# Mutating a minibinder against MLP-like protein 423

The target is MLP-like protein 423 from Proteaceae: MAVTTGKLEIETEIQSPADKFFATYKNHANLFTKVSPDVFKNTEIIRGCGKSVNSVLHIKYAWGGHDALIAMEKIESIDDENKTLIKSFFEGDIGKMYKTYRLTMQAMSKGGKNSVKWSIEYEKVHEEVPAPTTYLDFIVKLAKDFDAHILKA

The starting design is a helical minibinder of 80 residues: MSEEEFKRMLEAKLEQLERELREVEERLARAPPGSPAAQRLQEVIKKYKDRIGELKEDMEEYERTGDPELKRKLILLYGQ

In silico complex, binder last:
């Protein structure tokens, strides 16, 4: 018997100030296709303004050799004090594999260094579904692309 | 998409979600009370109830407004 839940974490060093990274990432609905055009093909704000709790975004993206993936995301919480944003993904290609899928981003500054900590909490639809490790590679790339975008401003 | 196709799409989605909710509720009824499995099922039930409520609100808003932009967005949101 295996109902499989899990959590993946990764922390990526960034050069941008944590406050600036967090503010820029909060606007990701309007920035994805500009920041990572090789990955994000289209984004559409379905509900809300795209930067607020309960905003829903429809994303068309390319990853892992697939060029027509669909993700639906909802902003679950925004904590400005701790620079933390939590999103859930549902339906689309992610929902075909995971009953639940929650992504937490936290931007941090410690000892003169800036970083972003990401975690993915998930429940698989079946025990045979792999853990979403390919999406760790995805969010590492995304963090680097956002960091580069901020540094060029 | 015609108005009839759109309304059937929303109704079919509602029926799908309601069926899935009942299945999870039945699984909860069989789980040991207070167990970690029961707690996870209660979280899933809450998510289904929230989604059903949102769909009903969207259906009511479209009925009130007839807004074609809302229709387009709802097709993206529920048309899977």
């Amino acid at each position: 018997m295996a109902v499989t839940t899990g959590k993946l974490e990764i922390e990526t060093e960034i050069q941008s100030p944590a406050d600036k990274f967090f503010a820029t990432y909060k606007n990701h609905a309007n920035l994805f296709t500009k920041v990572s055009p090789d990955v994000f093909k289209n984004t559409e704000i379905i509900r809300g303004c795209g930067k607020s709790v309960n905003s829903v975004l429809h994303i068309k993206y390319a990853w892992g050799g697939h060029d027509a993936l669909i993700a639906m995301e909802k902003i679950e919480s925004i904590d400005d004090e701790n620079k933390t944003l939590i999103k859930s993904f549902f339906e689309g290609d992610i929902g075909k594999m995971y009953k639940t899928y929650r992504l937490t981003m936290q931007a941090m500054s410690k000892g003169g260094k800036n970083s972003v900590k990401w975690s993915i909490e998930y429940e698989k639809v079946h025990e045979e579904v792999p853990a979403p490790t390919t999406y760790l590679d995805f969010i590492v790339k995304l963090a680097k692309d956002f960091d580069a975008h901020i540094l060029k401003a | 998409m015609s108005e009839e196709e759109f309304k059937r799409m929303l109704e079919a989605k509602l029926e799908q979600l309601e069926r899935e909710l009942r299945e999870v509720e039945e699984r909860l009824a069989r789980a040991p009370p207070g167990s970690p499995a029961a707690q996870r099922l209660q979280e899933v039930i809450k998510k289904y109830k929230d989604r059903i409520g949102e769909l009903k609100e969207d259906m009511e808003e479209y009925e009130r407004t007839g807004d074609p932009e809302l229709k387009r967005k709802l097709i993206l949101l529920y048309g899977q």

The site lies mainly on the target's β-strands, where nonpolar I46, M72 and F90 are accompanied by many charged residues: acidic E44, E76, E123 and the loop residue E91, and basic R47, K74, K99 and R102. Nothing here is measured; both structures and binding effects are computed predictions.

Each step mutates the parent, meaning the best design so far, and is compared with it. Residues belong to the binder unless identified as the target's.

## Step 1: K13I

K13, on helix 1, forms a salt bridge with target E91. The predicted effect of K13I on affinity is detrimental, and the parent stays. The variant cannot be placed reliably on the target. Isoleucine has neither lysine's charge nor its reach, so it probably leaves the carboxylate without a useful partner.

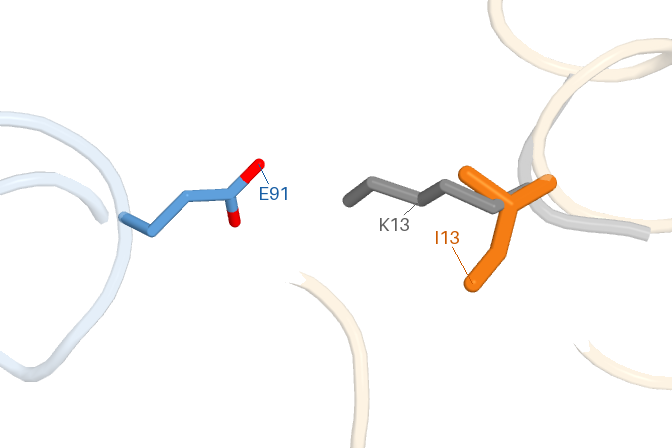
K13I beside target E91, with the variant laid onto the parent's pose; in all close-ups the old side chain is gray, the new one orange and the target's residues blue. In every panel, a dashed line is a polar contact in that particular model; the text follows the consensus of the predictions, so the two can differ.

## Step 2: L77I

L77, on helix 3, rests against target I46 and F90. With L77I the predicted affinity is improved, and the variant becomes the parent.

I77 keeps target I46 and exchanges target F90 for M72. Elsewhere, K13 settles against target E91, V44 meets target T100 and R27 pairs with target E123, while L76 leaves target E44 and I46. Moving the side chain's branch point preserves its nonpolar character but seems to seat the whole binder more favorably.

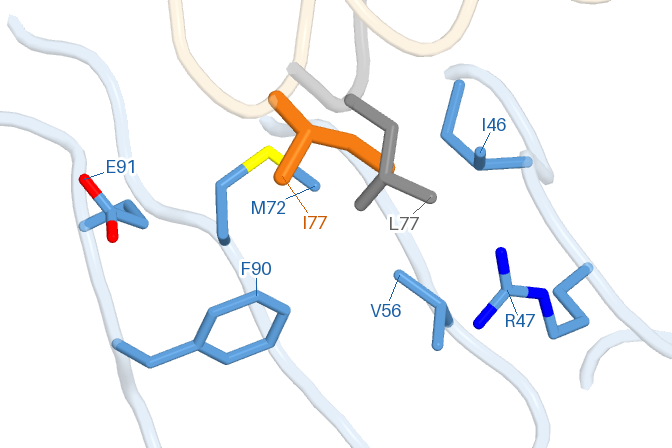
L77I with target I46, M72 and F90 among the surrounding residues.

## Step 3: L76R

L76, also on helix 3, now leans on target H58. The computed outcome of L76R is a large loss in target engagement, so leucine is kept. No dependable binding arrangement emerges. A long, charged arginine is probably hard to accommodate where a compact nonpolar group lay against the histidine ring.

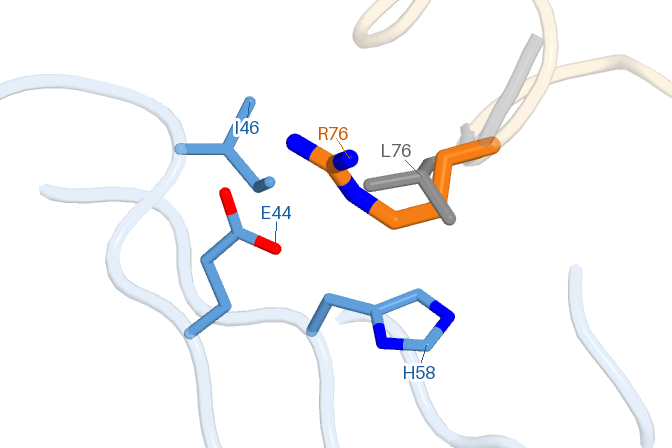
L76R laid onto the parent's pose, near target E44, I46 and H58.

## Step 4: V44M + K47E

On helix 2, V44 touches target T100 and K47 forms a salt bridge with target E76. V44M + K47E is predicted to favor complex formation strongly, and both mutations enter the parent.

M44 spans target T100 and E123. E47 pairs with target R102, although it and D50 now lie near the like charge of target E76. Longer reach and a new charge partner may outweigh that repulsion, but this step cannot divide the credit between the mutations.

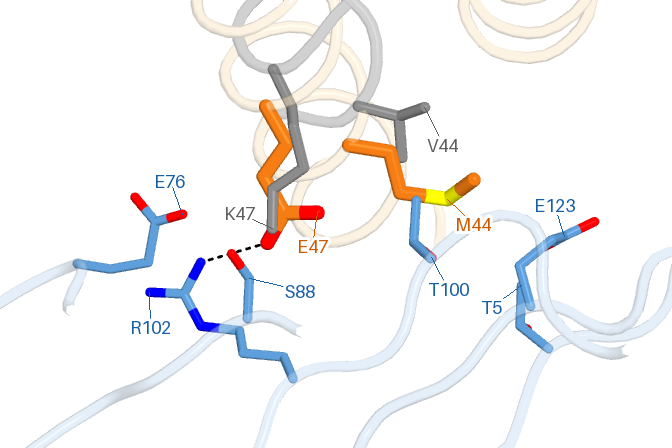
V44M + K47E with target E76, T100, R102 and E123.

## Step 5: Q16E + E43V

Q16, on helix 1, has no lasting target contact, and E43, on helix 2, sits near the similarly charged target E121. The modelled effect of Q16E + E43V on affinity is beneficial, and the pair is carried forward.

E16 makes no lasting contact either, whereas V43 lies against target R102. K46 gains a salt bridge with target E76, and M44 loses touch with target E123. Trading repulsion for packing at position 43 is a plausible explanation, though neither mutation is tested alone.

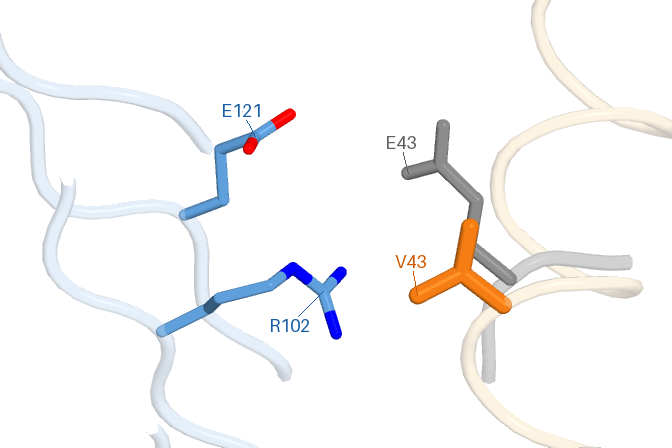
E43V with target R102 and E121.

## Step 6: M44T

M44 rests on target T100. Predicted affinity is severely compromised by M44T, and methionine stays. The variant finds no convincing position on the target. Threonine may fail because it offers neither methionine's reach nor the wholly nonpolar surface of the earlier valine.

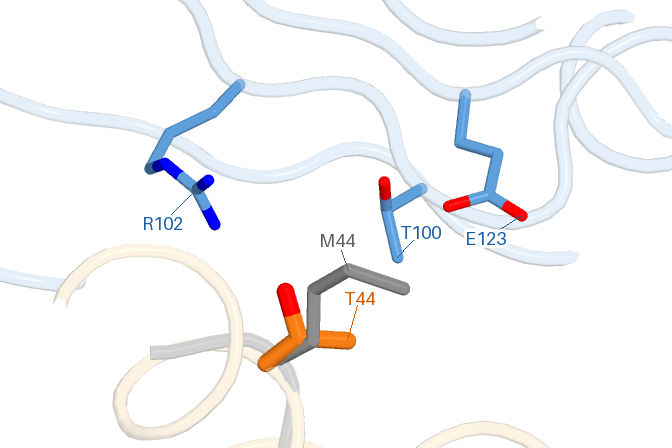
M44T laid onto the parent's pose, near target T100, R102 and E123.

## Step 7: E23R

E23, on helix 1, only grazes target K99. The predicted outcome of E23R is essentially no change in engagement, and the parent is retained.

R23 forms a salt bridge with target E123 but approaches the positive target K99. E20 now pairs with that lysine, and Y48 meets target T100. Attraction and repulsion may roughly cancel, so extra contacts need not make a better design.

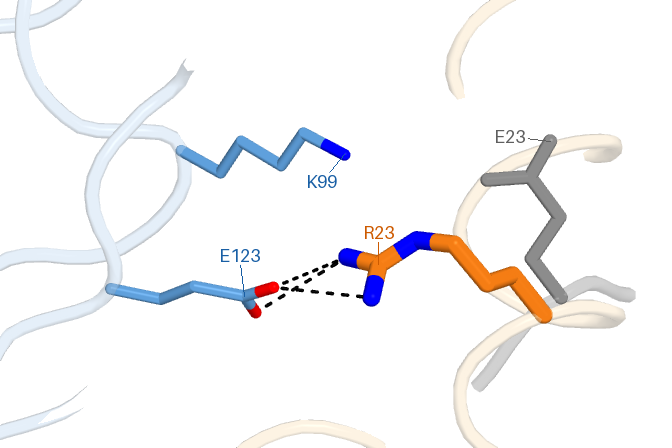
E23R with target K99 and E123.

## Step 8: K13R + R72E

K13 lies along target E91 and pairs with its charge, while R72, on helix 3, pairs with target E44. K13R + R72E is expected to disfavor complex formation strongly and is discarded.

R13 preserves both interactions, but E72 has no stable partner. The binder shifts, R51 loses its salt bridge with target E91, and E69 moves away from target E44. Placing an acid opposite an acid at position 72 is the likelier cause, although the two mutations are not separated.

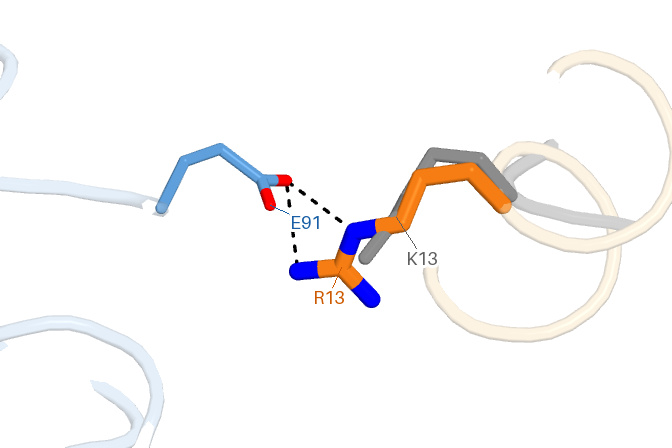
K13R with target E91.

## Step 9: E47D + L76F

E47 pairs with target R102 close to target E76, and L76 contacts target H58. The predicted effect of E47D + L76F on affinity is strongly detrimental, so neither is kept. The binding geometry becomes uncertain. Aspartate may be too short to reach the arginine, phenylalanine may crowd the histidine, or both.

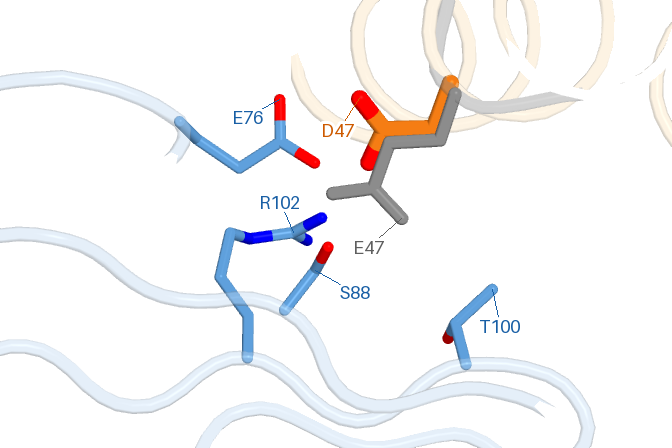
E47D laid onto the parent's pose, near target E76, S88, T100 and R102.

## Step 10: R51M

R51, on helix 2, lies against target F90 and forms a salt bridge with target E91. With R51M, computed affinity is severely compromised, and the parent stands. No reliable complex is obtained. Methionine can mimic arginine's nonpolar stem but not its charged tip, which suggests that packing alone is insufficient here.

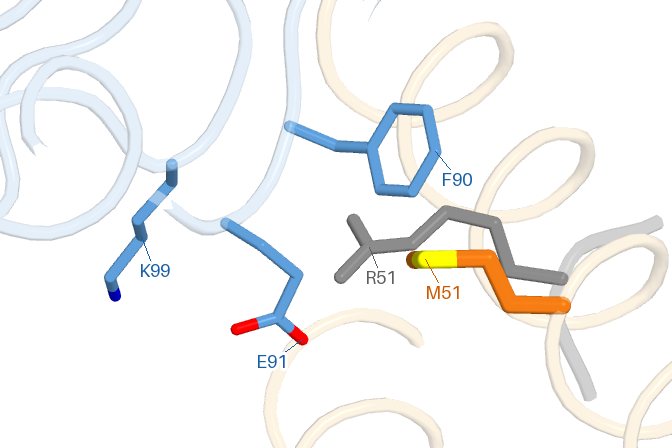
R51M with target F90, E91 and K99.

## Step 11: K46R + R51H

K46, on helix 2, pairs with target E76, and R51 engages target F90 and E91. The modelled outcome of K46R + R51H is a large loss in engagement, and both are dropped.

R46 keeps the charge but holds no steady contact. H51 still touches target F90 but, being shorter and mostly neutral, makes no salt bridge with target E91. This agrees with R51M, though K46R may share responsibility.

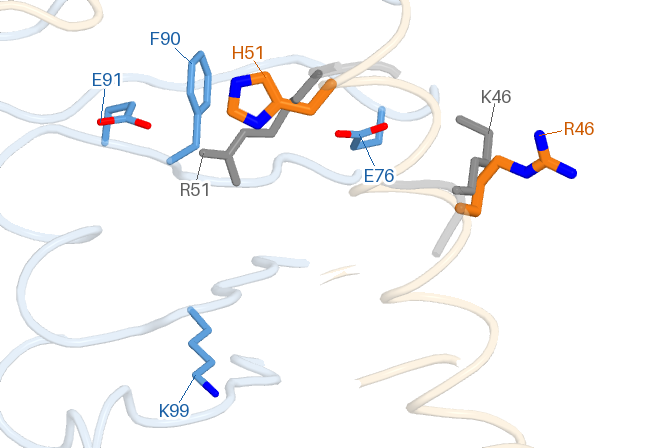
K46R + R51H with target E76, F90, E91 and K99.

## Step 12: R27Q + R72P

R27, on helix 1, pairs with target E123, and R72 with target E44. R27Q + R72P is predicted to weigh heavily against complex formation, leaving the parent unchanged. The variant has no well-defined placement. Two positive charges disappear at once, and proline, which lacks a backbone amide hydrogen, may also distort helix 3.

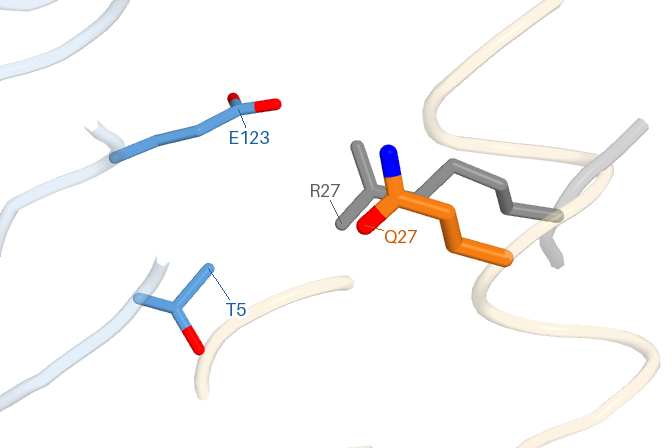
R27Q with target T5 and E123.

## Step 13: K13D + Y78M

K13 and Y78, the latter on helix 3, both lie against target E91, and K13 also pairs with its charge. The expected effect of K13D + Y78M on affinity is strongly detrimental, and the pair is rejected. Where this variant would sit is unclear. Aspartate probably repels the glutamate, in keeping with K13I's suggestion that positive charge matters, but losing the tyrosine ring could contribute.

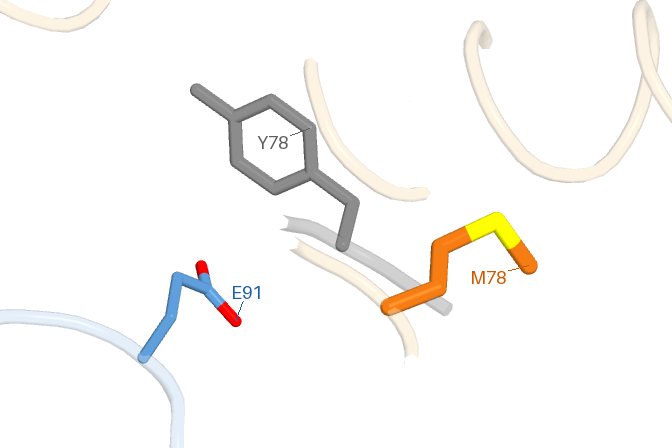
Y78M laid onto the parent's pose, beside target E91.

## Step 14: M44Q

M44 contacts target T100. Under M44Q the predicted affinity is about unaltered, so the parent remains.

Q44 keeps that contact and hydrogen-bonds to target T100 and E123. R40 gains contact with target T5 and Y48 with target T100, while the salt bridges from K46 to target E76 and from R51 to target E91 vanish. Glutamine is nearly as long as methionine, so the contrast with threonine suggests that a polar group is acceptable if it reaches far enough.

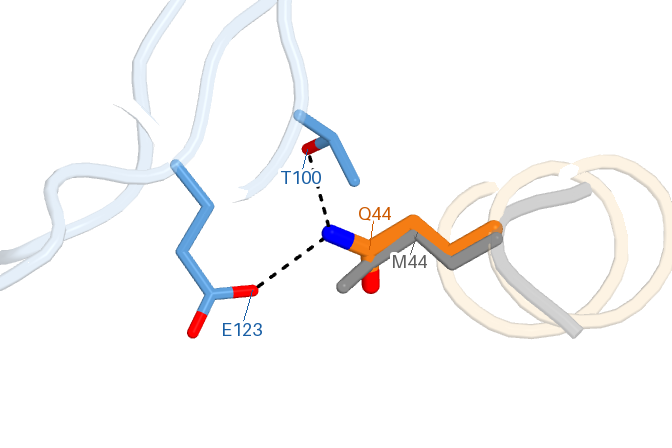
M44Q with target T100 and E123.

## Step 15: R27K + Y78F

R27 pairs with target E123, and Y78 rests against target E91. The computed outcome of R27K + Y78F is a loss in engagement, and neither mutation is adopted. K27 and F78 both keep their predecessors' interactions, so the contacts do not explain the result. Even conservative substitutions can carry a cost.

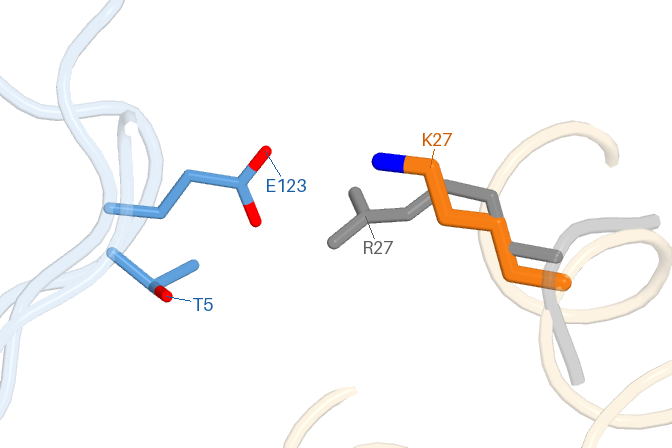
R27K with target T5 and E123.

## Step 16: R51Y + Q80G

R51 engages target F90 and E91, while Q80, at the binder's C-terminus, just brushes target K96. R51Y + Q80G is modelled as strongly disfavoring complex formation and is set aside.

Y51 stays against target F90 and hydrogen-bonds to target S88, but makes no salt bridge. G80 has no lasting contact, and M44 regains target E123. Every replacement of R51 has fared badly, which points to arginine's combination of length and charge. Its salt bridge may not be the whole reason, since M44Q loses that interaction without evident penalty.

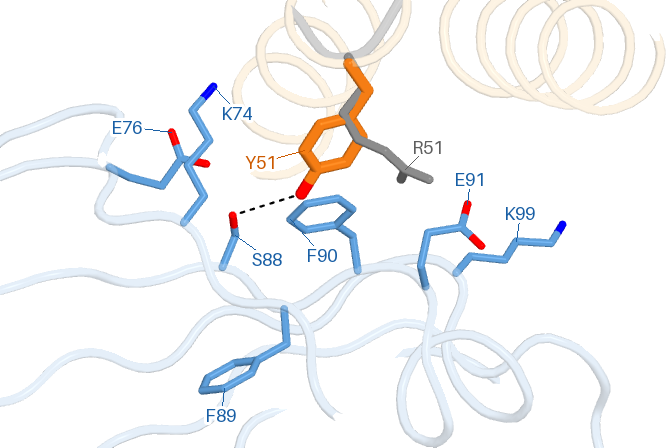
R51Y with target S88, F90 and E91 among the surrounding residues.

## Step 17: E47M + Q80Y

E47 pairs with target R102 near target E76, and Q80 skims target K96. The predicted effect of E47M + Q80Y on affinity is detrimental, and the parent is kept.

M47 makes only glancing contact with target E76, S88 and R102. Y80 lies against target E91, G92 and K96 and hydrogen-bonds to the backbone of target G92. However, K46 loses its salt bridge with target E76, as does D50 with target K74. The new terminal contacts apparently do not compensate for the thinner charge network along helix 2.

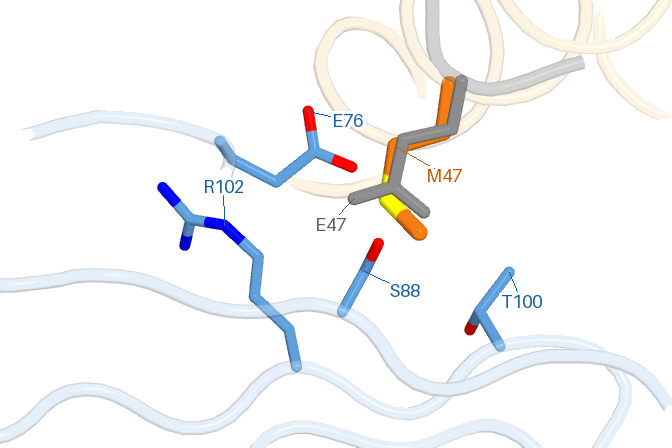
E47M with target E76, S88, T100 and R102.

## Step 18: R27Q + L76Y

R27 pairs with target E123, and L76 leans on target H58. With R27Q + L76Y, expected affinity is severely compromised, and both are discarded. The variant cannot be positioned with confidence. Tyrosine, like arginine and phenylalanine before it, may be too large for position 76, but the loss of R27's charge could also be responsible.

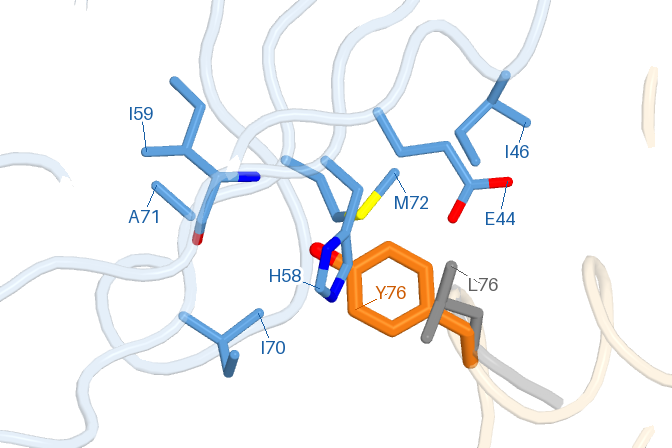
L76Y laid onto the parent's pose, with target E44, I46, H58 and M72 among its neighbors.

## Step 19: D58G + Q80N

D58, on helix 2, forms a salt bridge with target R47, and Q80 lightly touches target K96. The predicted outcome of D58G + Q80N is no appreciable change in engagement, so the parent stays.

G58 has no stable contact, and N80 remains marginal. E54 now pairs with target R47 and E20 with target K99, while K46 loses target E76. A neighboring acid seems able to take over D58's role.

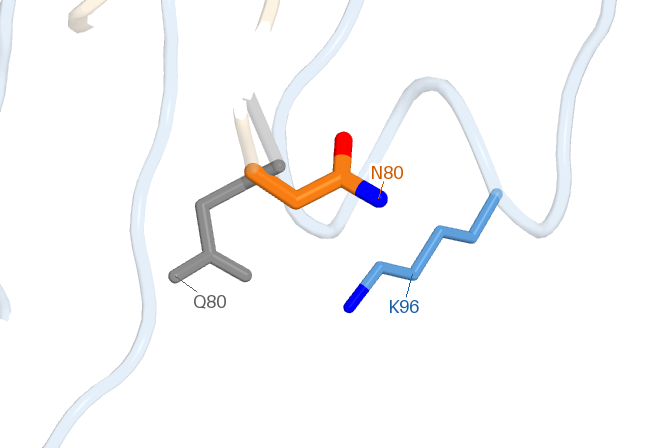
Q80N with target K96.

## The resulting design

The best design carries Q16E + E43V + V44M + K47E + L77I. It is predicted to bind far better than the start, with a confidently modelled interface.

Its sequence is: MSEEEFKRMLEAKLEELERELREVEERLARAPPGSPAAQRLQVMIKEYKDRIGELKEDMEEYERTGDPELKRKLILIYGQ

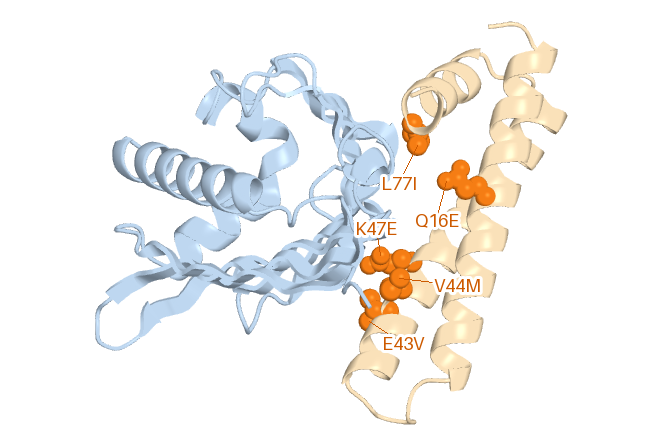
The whole final complex, with the target pale blue, the binder pale orange and side chains that differ from the start as orange spheres.

## What this target wants from a binder

The predictions favor compact nonpolar side chains on helix 3: isoleucine at 77 against target I46 and M72, and leucine at 76 against target H58. Every variant with a larger residue at 76 fares badly.

Around target E91, they favor a positive residue at 13 and arginine at 51, which also covers target F90, with Y78 alongside. Arginines at 27 and 72, facing target E123 and E44, are best retained, though that evidence comes from paired mutations.

Along helix 2, the favored combination is valine at 43 and glutamate at 47, both meeting target R102, with a long side chain at 44, methionine or glutamine, over target T100. Acids at 50, 54 and 58 complement target K74 and R47, although D58 appears replaceable.

The predictions argue against removing or reversing the positive charges at 13, 27, 51 and 72, against threonine at 44 and against bulk at 76. Added contacts at 23 or 80 bring no predicted net gain in the variants tried.